# Recognition of heme NO binding protein by a helical minibinder

The target is heme NO binding protein, represented by a sequence that may cover a single domain. The site considered here is built mostly from helices, with adjoining loops, and presents a mixture of aliphatic, aromatic and charged side chains.

Target sequence: MTRDVPETHPLHRLFRGITENTFHTELGIADPGLVGYVAGLLARFVPSQAIFKIRDGEGREVTQVSAMIAEAESSPDDDRRKECHRHVGDFTLFWTGVYPEALPKLREARLADHLVNFQEQGKRSYFLASTFEGTQAPVLRRLSAEFELCAFGLSLVRQEWERSDGLSDRIGLILES

Starting minibinder, 64 residues: SMTIAEKVKEVVREYVAENGGGDKQKNIPSLFALLFRQSVDNPDFRARFSKDDFWEVVEFLFEQ

Predicted starting complex, target first:
């Protein structure tokens, strides 16, 4: 069973289409590598299991940014170090852009680091991930350099999501019962 | 009685029966935003509405 949403899955294509349109029309960004990366980030993070990909040395899920960085720094394996730094970048970019209002709840999860600036950390983490060998290095470097713009683009993508319709209203009623 | 997952699927089916598949560009992201936020905020909901339930609803909407 695959753990990620493949690029051929309808969900990935849906996020790709929304991201391409928003980034192109609102930000003037048409770079297919960057757009593809952001679409993949959305496809990974919307299913809630991917949010907690990093685990500590005892296998517990790690939700605080500082704990994720500590796990990255404890690994002797370059591939794992790169992956952990990239995940911190993805985590901070997703929440900063898509759901910044959830950040107080994440910090209150008893493991919270209330002093971590997600934007500053995300830029650093993407930069660190970009220093490892790999075909993603240029995209990761751009994500670091343009983190704020990408977060803003994600907020515009979210605005499309939050346009109200009858389906969302009906499901909201069920969730209140 | 019905589980939360069964209730969500029933509402989705009723909506589609009344309105057709609708605008997938709106319906699917809107549904994701709602369910994702609920999963972040409510551990009991997350325990009762699995990743597989989520995908079943999404695939149903895509087929319409």
């Amino acid at each position: 069973m695959t753990r990620d949403v493949p690029e051929t899955h309808p969900l990935h294509r849906l996020f790709r289409g929304i991201t391409e349109n928003t980034f192109h029309t609102e930000l003037g960004i048409a770079d297919p590598g960057l757009v593809g990366y952001v679409a993949g980030l959305l496809a990974r993070f919307v299913p809630s299991q991917a949010i907690f990909k990093i685990r500590d040395g005892e296998g517990r899920e790690v939700t605080q940014v500082s704990a994720m960085i500590a796990e990255a720094e404890s690994s002797p394996d370059d591939d794992r170090r790169k992956e952990c730094h990239r995940h911190v970048g993805d985590f901070t970019l997703f929440w900063t852009g898509v759901y910044p209002e959830a950040l107080p709840k994440l910090r209150e999860a008893r493991l919270a680091d209330h002093l971590v600036n997600f934007q500053e950390q995300g830029k650093r983490s993407y930069f660190l991930a970009s220093t490892f060998e790999g075909t993603q290095a240029p995209v990761l470097r751009r994500l670091s350099a343009e983190f704020e713009l990408c977060a803003f683009g994600l907020s515009l993508v979210r605005q499309e999501w939050e346009r109200s319709d009858g389906l969302s209203d009906r499901i909201g009623l069920i969730l209140e019962s | 009685s019905m589980t939360i997952a069964e209730k969500v699927k029933e509402v989705v089916r009723e909506y589609v029966a009344e309105n057709g598949g609708g605008d997938k560009q709106k319906n699917i992201p809107s549904l994701f935003a709602l369910l994702f936020r609920q999963s972040v905020d409510n551990p009991d909901f997350r325990a009762r509405f699995s990743k597989d339930d989520f995908w079943e609803v999404v695939e149903f909407l895509f087929e319409q």

All structures and binding outcomes are in silico predictions, and none is measured. Each variant is made from, and compared with, the running best. At first this is the starting design, which the model cannot place reliably on the target. Mutations always refer to the binder.

## 1. I4L

For I4L, the model predicts essentially unaltered binding to the target. The mutation exchanges one aliphatic isomer for another in helix 1. The new leucine rests against target L175, but the original isoleucine has no dependable placement for comparison. The similar size and hydrophobicity of the two may explain the result. The starting design is retained.

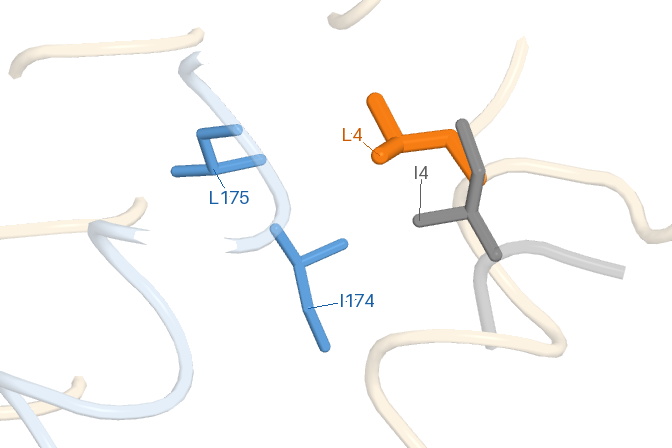
I4L beside target I174 and L175, with the old side chain in gray, the new one in orange and target residues in blue. Dashes in these pictures mark polar contacts in a single prediction; only those that persist from model to model count as bonds in the text.

## 2. F36T

F36T against the running best is a tie in predicted binding. A large aromatic ring in helix 2 gives way to a small, neutral, polar side chain. Neither design docks convincingly, so the tie says little about what the ring could contribute to a well-formed interface. F36 stays.

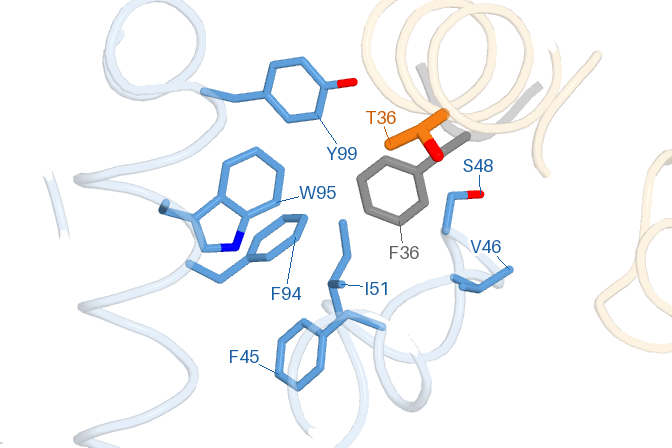
F36T with target residues including V46, I51, F94 and W95.

## 3. N27K

The N27K variant is expected to bind about as tightly as the running best. Lysine replaces a short amide in helix 2 with a long, positively charged side chain. The binding geometry is uncertain before and after, so neither residue can be assigned a partner. The mutation is dropped.

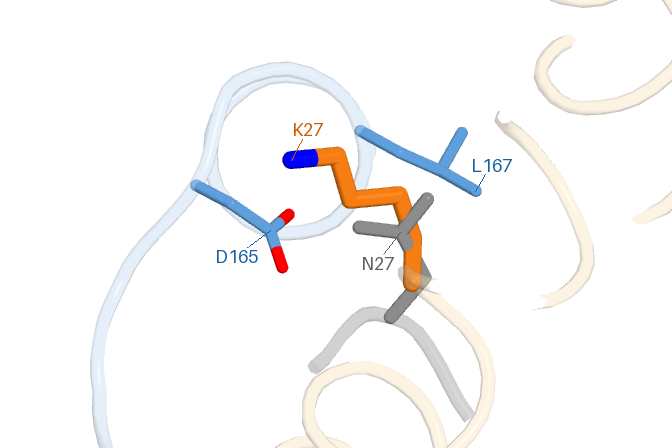
N27K near target D165 and L167.

## 4. F36E

With F36E, the model predicts impaired binding. Neither complex is defined well enough for contacts to explain the loss. Since threonine is tolerated at this helix 2 position, the likelier cause is glutamate's negative charge rather than removal of the ring alone. The starting design remains the running best.

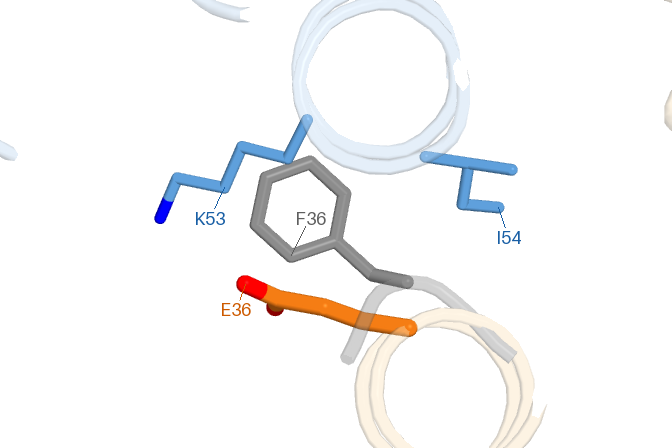
F36E with target K53 and I54, the old binder superimposed on the new pose.

## 5. L31V

Comparing L31V with the running best gives neither a clear advantage in computed binding. Valine keeps this helix 2 position hydrophobic while shortening its reach. The binder's placement remains unresolved, leaving no contacts to interpret, and L31 is kept.

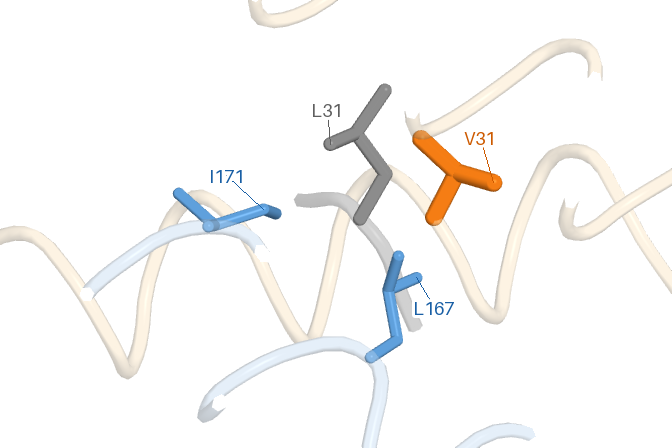
L31V alongside target L167 and I171.

## 6. F54N

The F54N complex is predicted to be about as tight as that of the running best. A polar amide replaces an aromatic ring in helix 4. Such an exchange is usually costly within a packed interface, but neither design has a trustworthy binding mode in which to judge it. F54 stays.

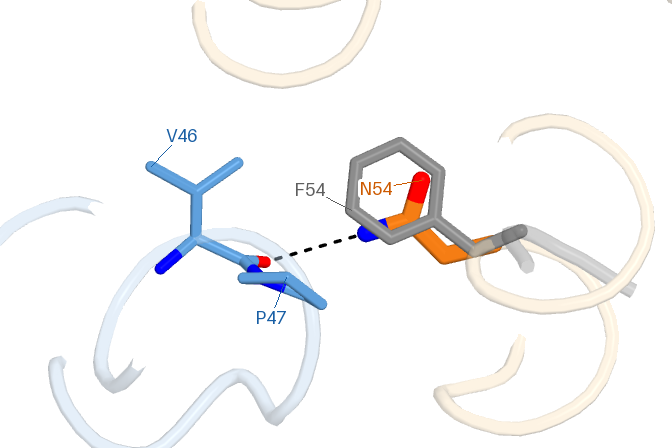
F54N next to target V46 and P47.

## 7. K51E

For K51E, the model predicts improved binding. With this charge reversal in helix 4, the previously ill-defined complex takes on a definite geometry, in which binder E51 lies against target S48.

That contact alone does not explain the gain. Target R3 is nearby, so one plausible reading is that an acidic side chain suits this neighborhood better than a basic one. K51E is carried forward as the running best.

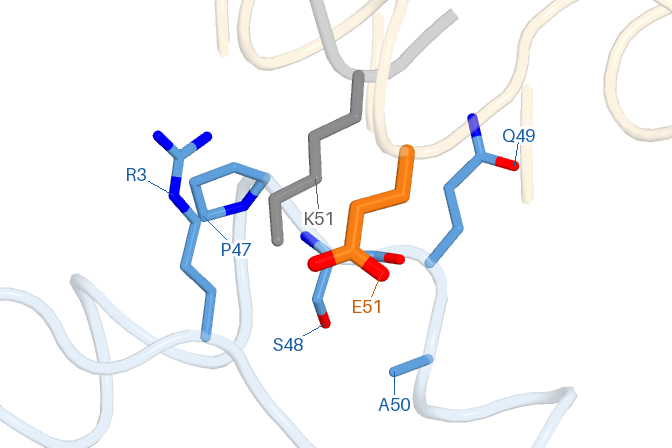
K51E among target R3, P47, S48, Q49 and A50.

## 8. A33M

A33M and the running best come out level in predicted binding. In helix 2, alanine touches target W161 and E162, whereas methionine keeps W161 and exchanges E162 for V98.

Nearby, binder S30 and L31 gain contact with target S164 and L167, respectively. However, S30 loses its hydrogen bonds to target D165 and the W161 backbone, and binder N27 parts from D165. The gains and losses appear to cancel, and the mutation is not kept.

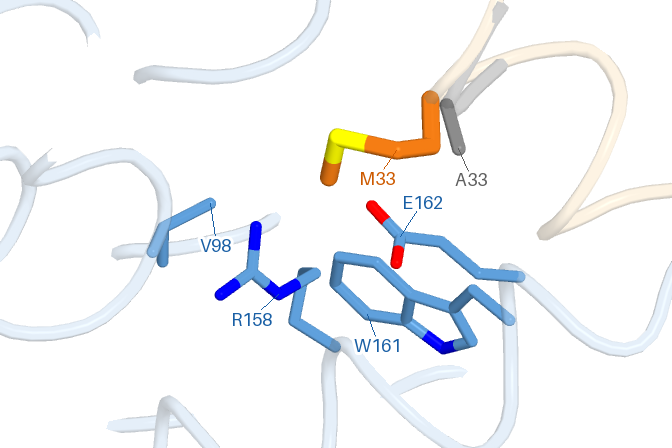
A33M with target V98, R158, W161 and E162.

## 9. F45D

The F45D variant is expected to bind less tightly than the running best. Binder F45, in helix 3, leans on target L175, while aspartate finds no lasting partner. A short, charged side chain is probably a poor substitute for a ring covering a leucine.

Binder V11 also loses target I171, and binder D41 loses its hydrogen bond to target Y99. New packing of binder F32 against target F15 and V46 evidently does not compensate. The binder keeps F45.

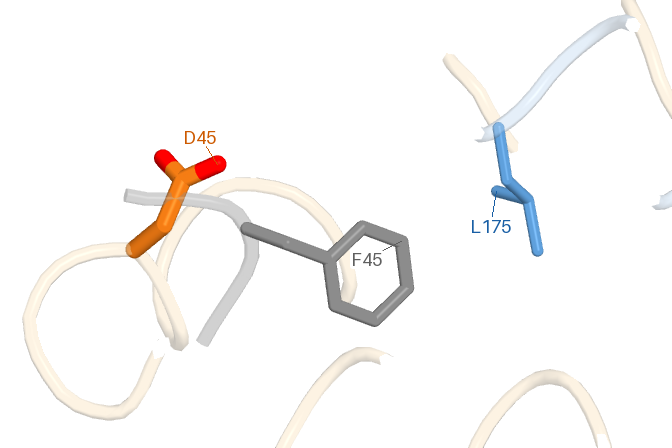
F45D beside target L175.

## 10. N27Q

With N27Q, modelled binding is essentially unchanged. Glutamine extends the helix 2 amide by a methylene group and meets the same target residues, D165 and L167. Some contacts lapse elsewhere, including binder K7 with target I174 and binder L34 with target S168, at no apparent net cost. The running best still carries K51E alone.

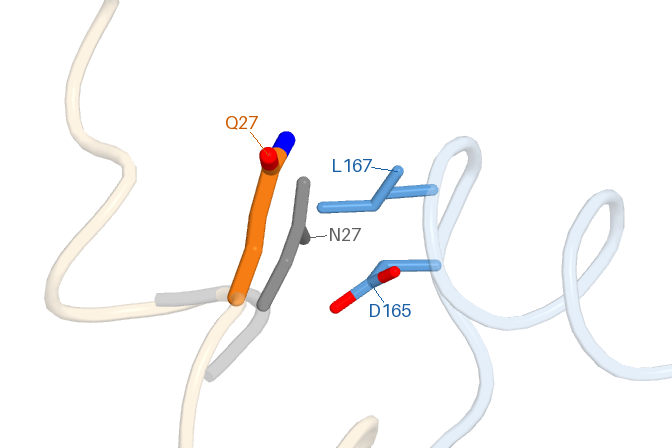
N27Q alongside target D165 and L167.

## 11. A33W

A33W against the running best gives a large advantage in predicted binding to the variant. Where alanine reaches only target W161 and E162, tryptophan retains both and extends from helix 2 to target Y99 and R158. Binder D41 also gains packing against Y99.

The broad indole ring plausibly suits a surface made of aromatic rings and the hydrocarbon stems of charged residues. Methionine brings no net gain here, which suggests that a large, flat shape matters more than simply adding hydrophobic atoms. The improvement comes despite losses that include a salt bridge between binder R37 and target E101. The running best becomes A33W/K51E.

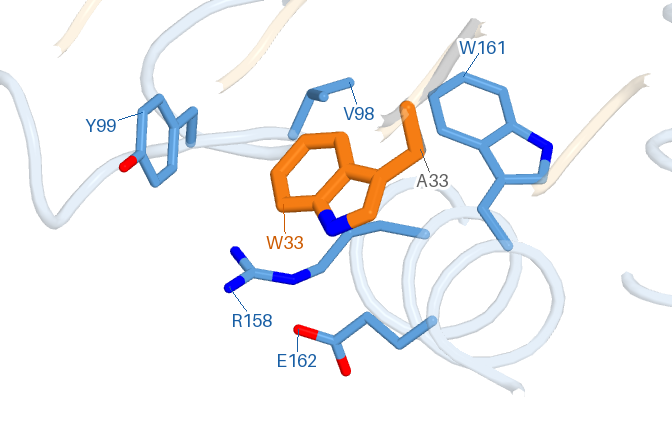
A33W among target V98, Y99, R158, W161 and E162.

## 12. F32A

The F32A complex is predicted to be tighter than that of the running best. Phenylalanine in helix 2 sits against target L11 and L14, whereas alanine only grazes target F15 and V46.

The gains appear earlier in the helix: binder Q25 meets target L14, and binder K26 lies along target R163 and hydrogen-bonds to its backbone. In exchange, binder N27 and S30 lose target D165, and binder K7 loses target I174. Removing the ring may let the helix settle more favorably, so a side chain that makes contacts is not necessarily an asset. F32A joins the running best.

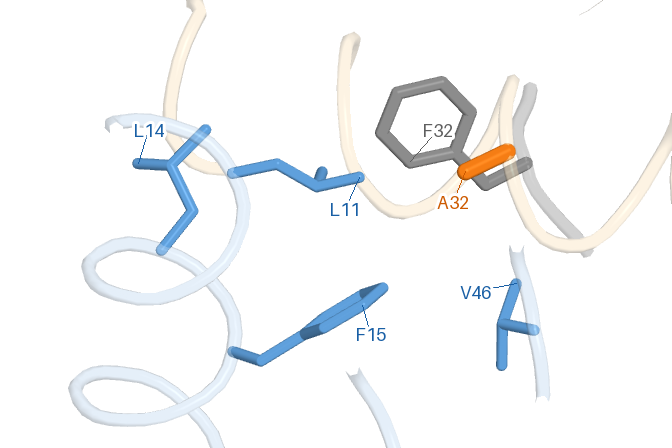
F32A with target L11, L14, F15 and V46.

## 13. V12I

For V12I, the model predicts about the same binding. Valine and isoleucine at this helix 1 position both contact target L167. Each is a branched hydrophobic residue, and the extra carbon reaches no new partner, consistent with valine already being sufficient. V12 is retained.

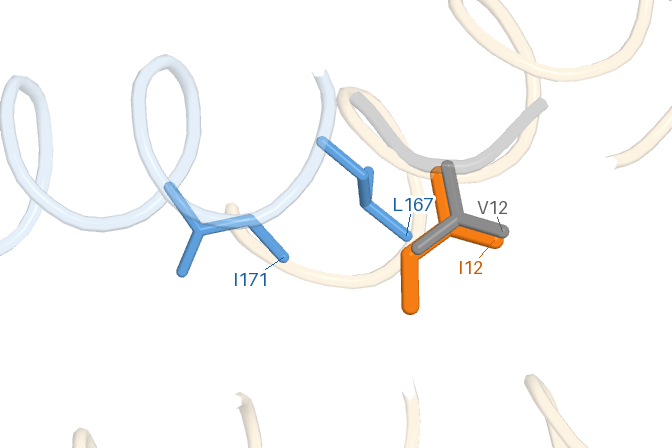
V12I near target L167 and I171.

## 14. R48T

R48T ties with the running best in computed binding. Neither arginine nor threonine at this helix 3 position engages the target persistently, which probably explains why the loss of length and charge matters so little. The mutation is set aside.

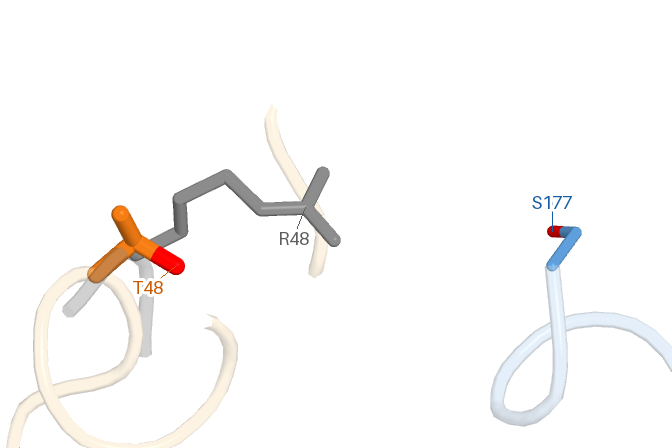
R48T with target S177.

## 15. I28Y

The I28Y variant is expected to bind far less tightly than the running best. Both side chains touch target L14 from helix 2, but neighboring binder K26 loses its packing and backbone hydrogen bond with target R163, along with its salt bridge to target D165.

Farther along, binder L35 and S39 gain contact with target L175 and Q49, respectively. The pattern suggests that the bulky phenol shifts the helix and pulls K26 from its partners. I28 is kept.

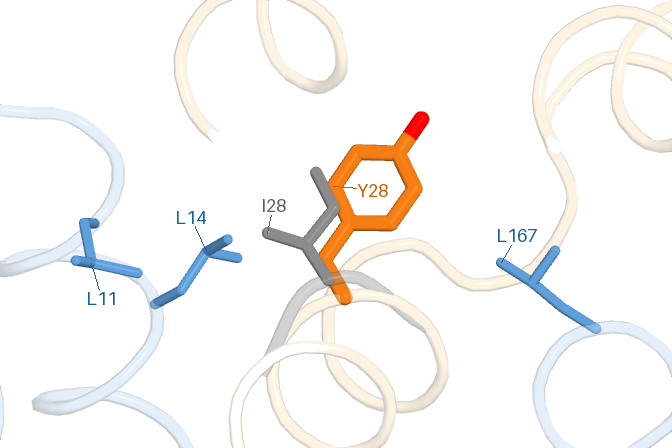
I28Y among target L11, L14 and L167.

## The resulting complex

The best design overall is F32A/A33W/K51E. Its predicted binding is far better than that of the starting design, and its interface is modelled with confidence.

Final sequence: SMTIAEKVKEVVREYVAENGGGDKQKNIPSLAWLLFRQSVDNPDFRARFSEDDFWEVVEFLFEQ

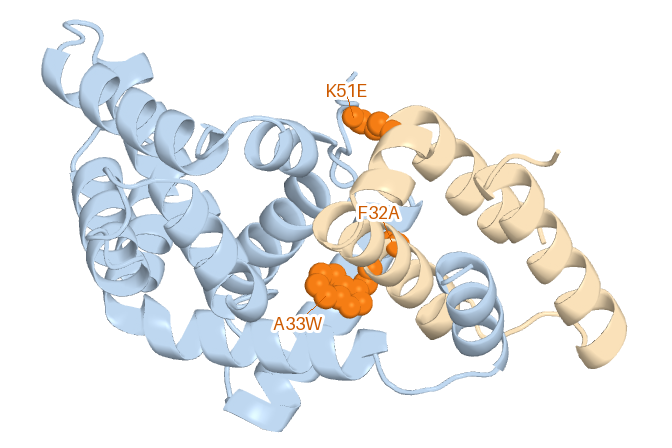
The whole final complex, with the target in pale blue, the binder in pale orange and the side chains that differ from the start as orange spheres.

## What the target wants from a binder

The predictions favor an interface centered on helix 2, with a large aromatic residue at position 33. In the final complex, binder W33 contacts target V98, Y99, R158 and W161 and hydrogen-bonds to E162. Hydrophobic packing continues from binder P29 to target L14, F15 and I18, and from binder F36 and V40 to the target patch around I51, F94 and W95. Polar links accompany it: binder K26 and R37 form salt bridges with target D165 and E162, respectively, and binder D41 hydrogen-bonds to target Y99.

In the flanking helices, the predictions favor glutamate over lysine at position 51, beside target R3, S48 and Q49, and phenylalanine over aspartate at position 45, against target L175. Binder V8, V11, V12 and Y15 cover the target helix bearing L167 and I171, while binder F54, W55 and F62 gather around target L11. Binder E18 and E59 pair with target R170 and R3, respectively. Most of these supporting roles rest on the final structure alone, and the ties at positions 31, 36 and 54, obtained without a reliable pose, do not show those residues to be dispensable.

The predictions disfavor acidic residues at binder positions 36 and 45, tyrosine at 28 and phenylalanine at 32. They reward bulk selectively along helix 2: a compact aliphatic residue at 28, a small one at 32 and a broad ring at 33.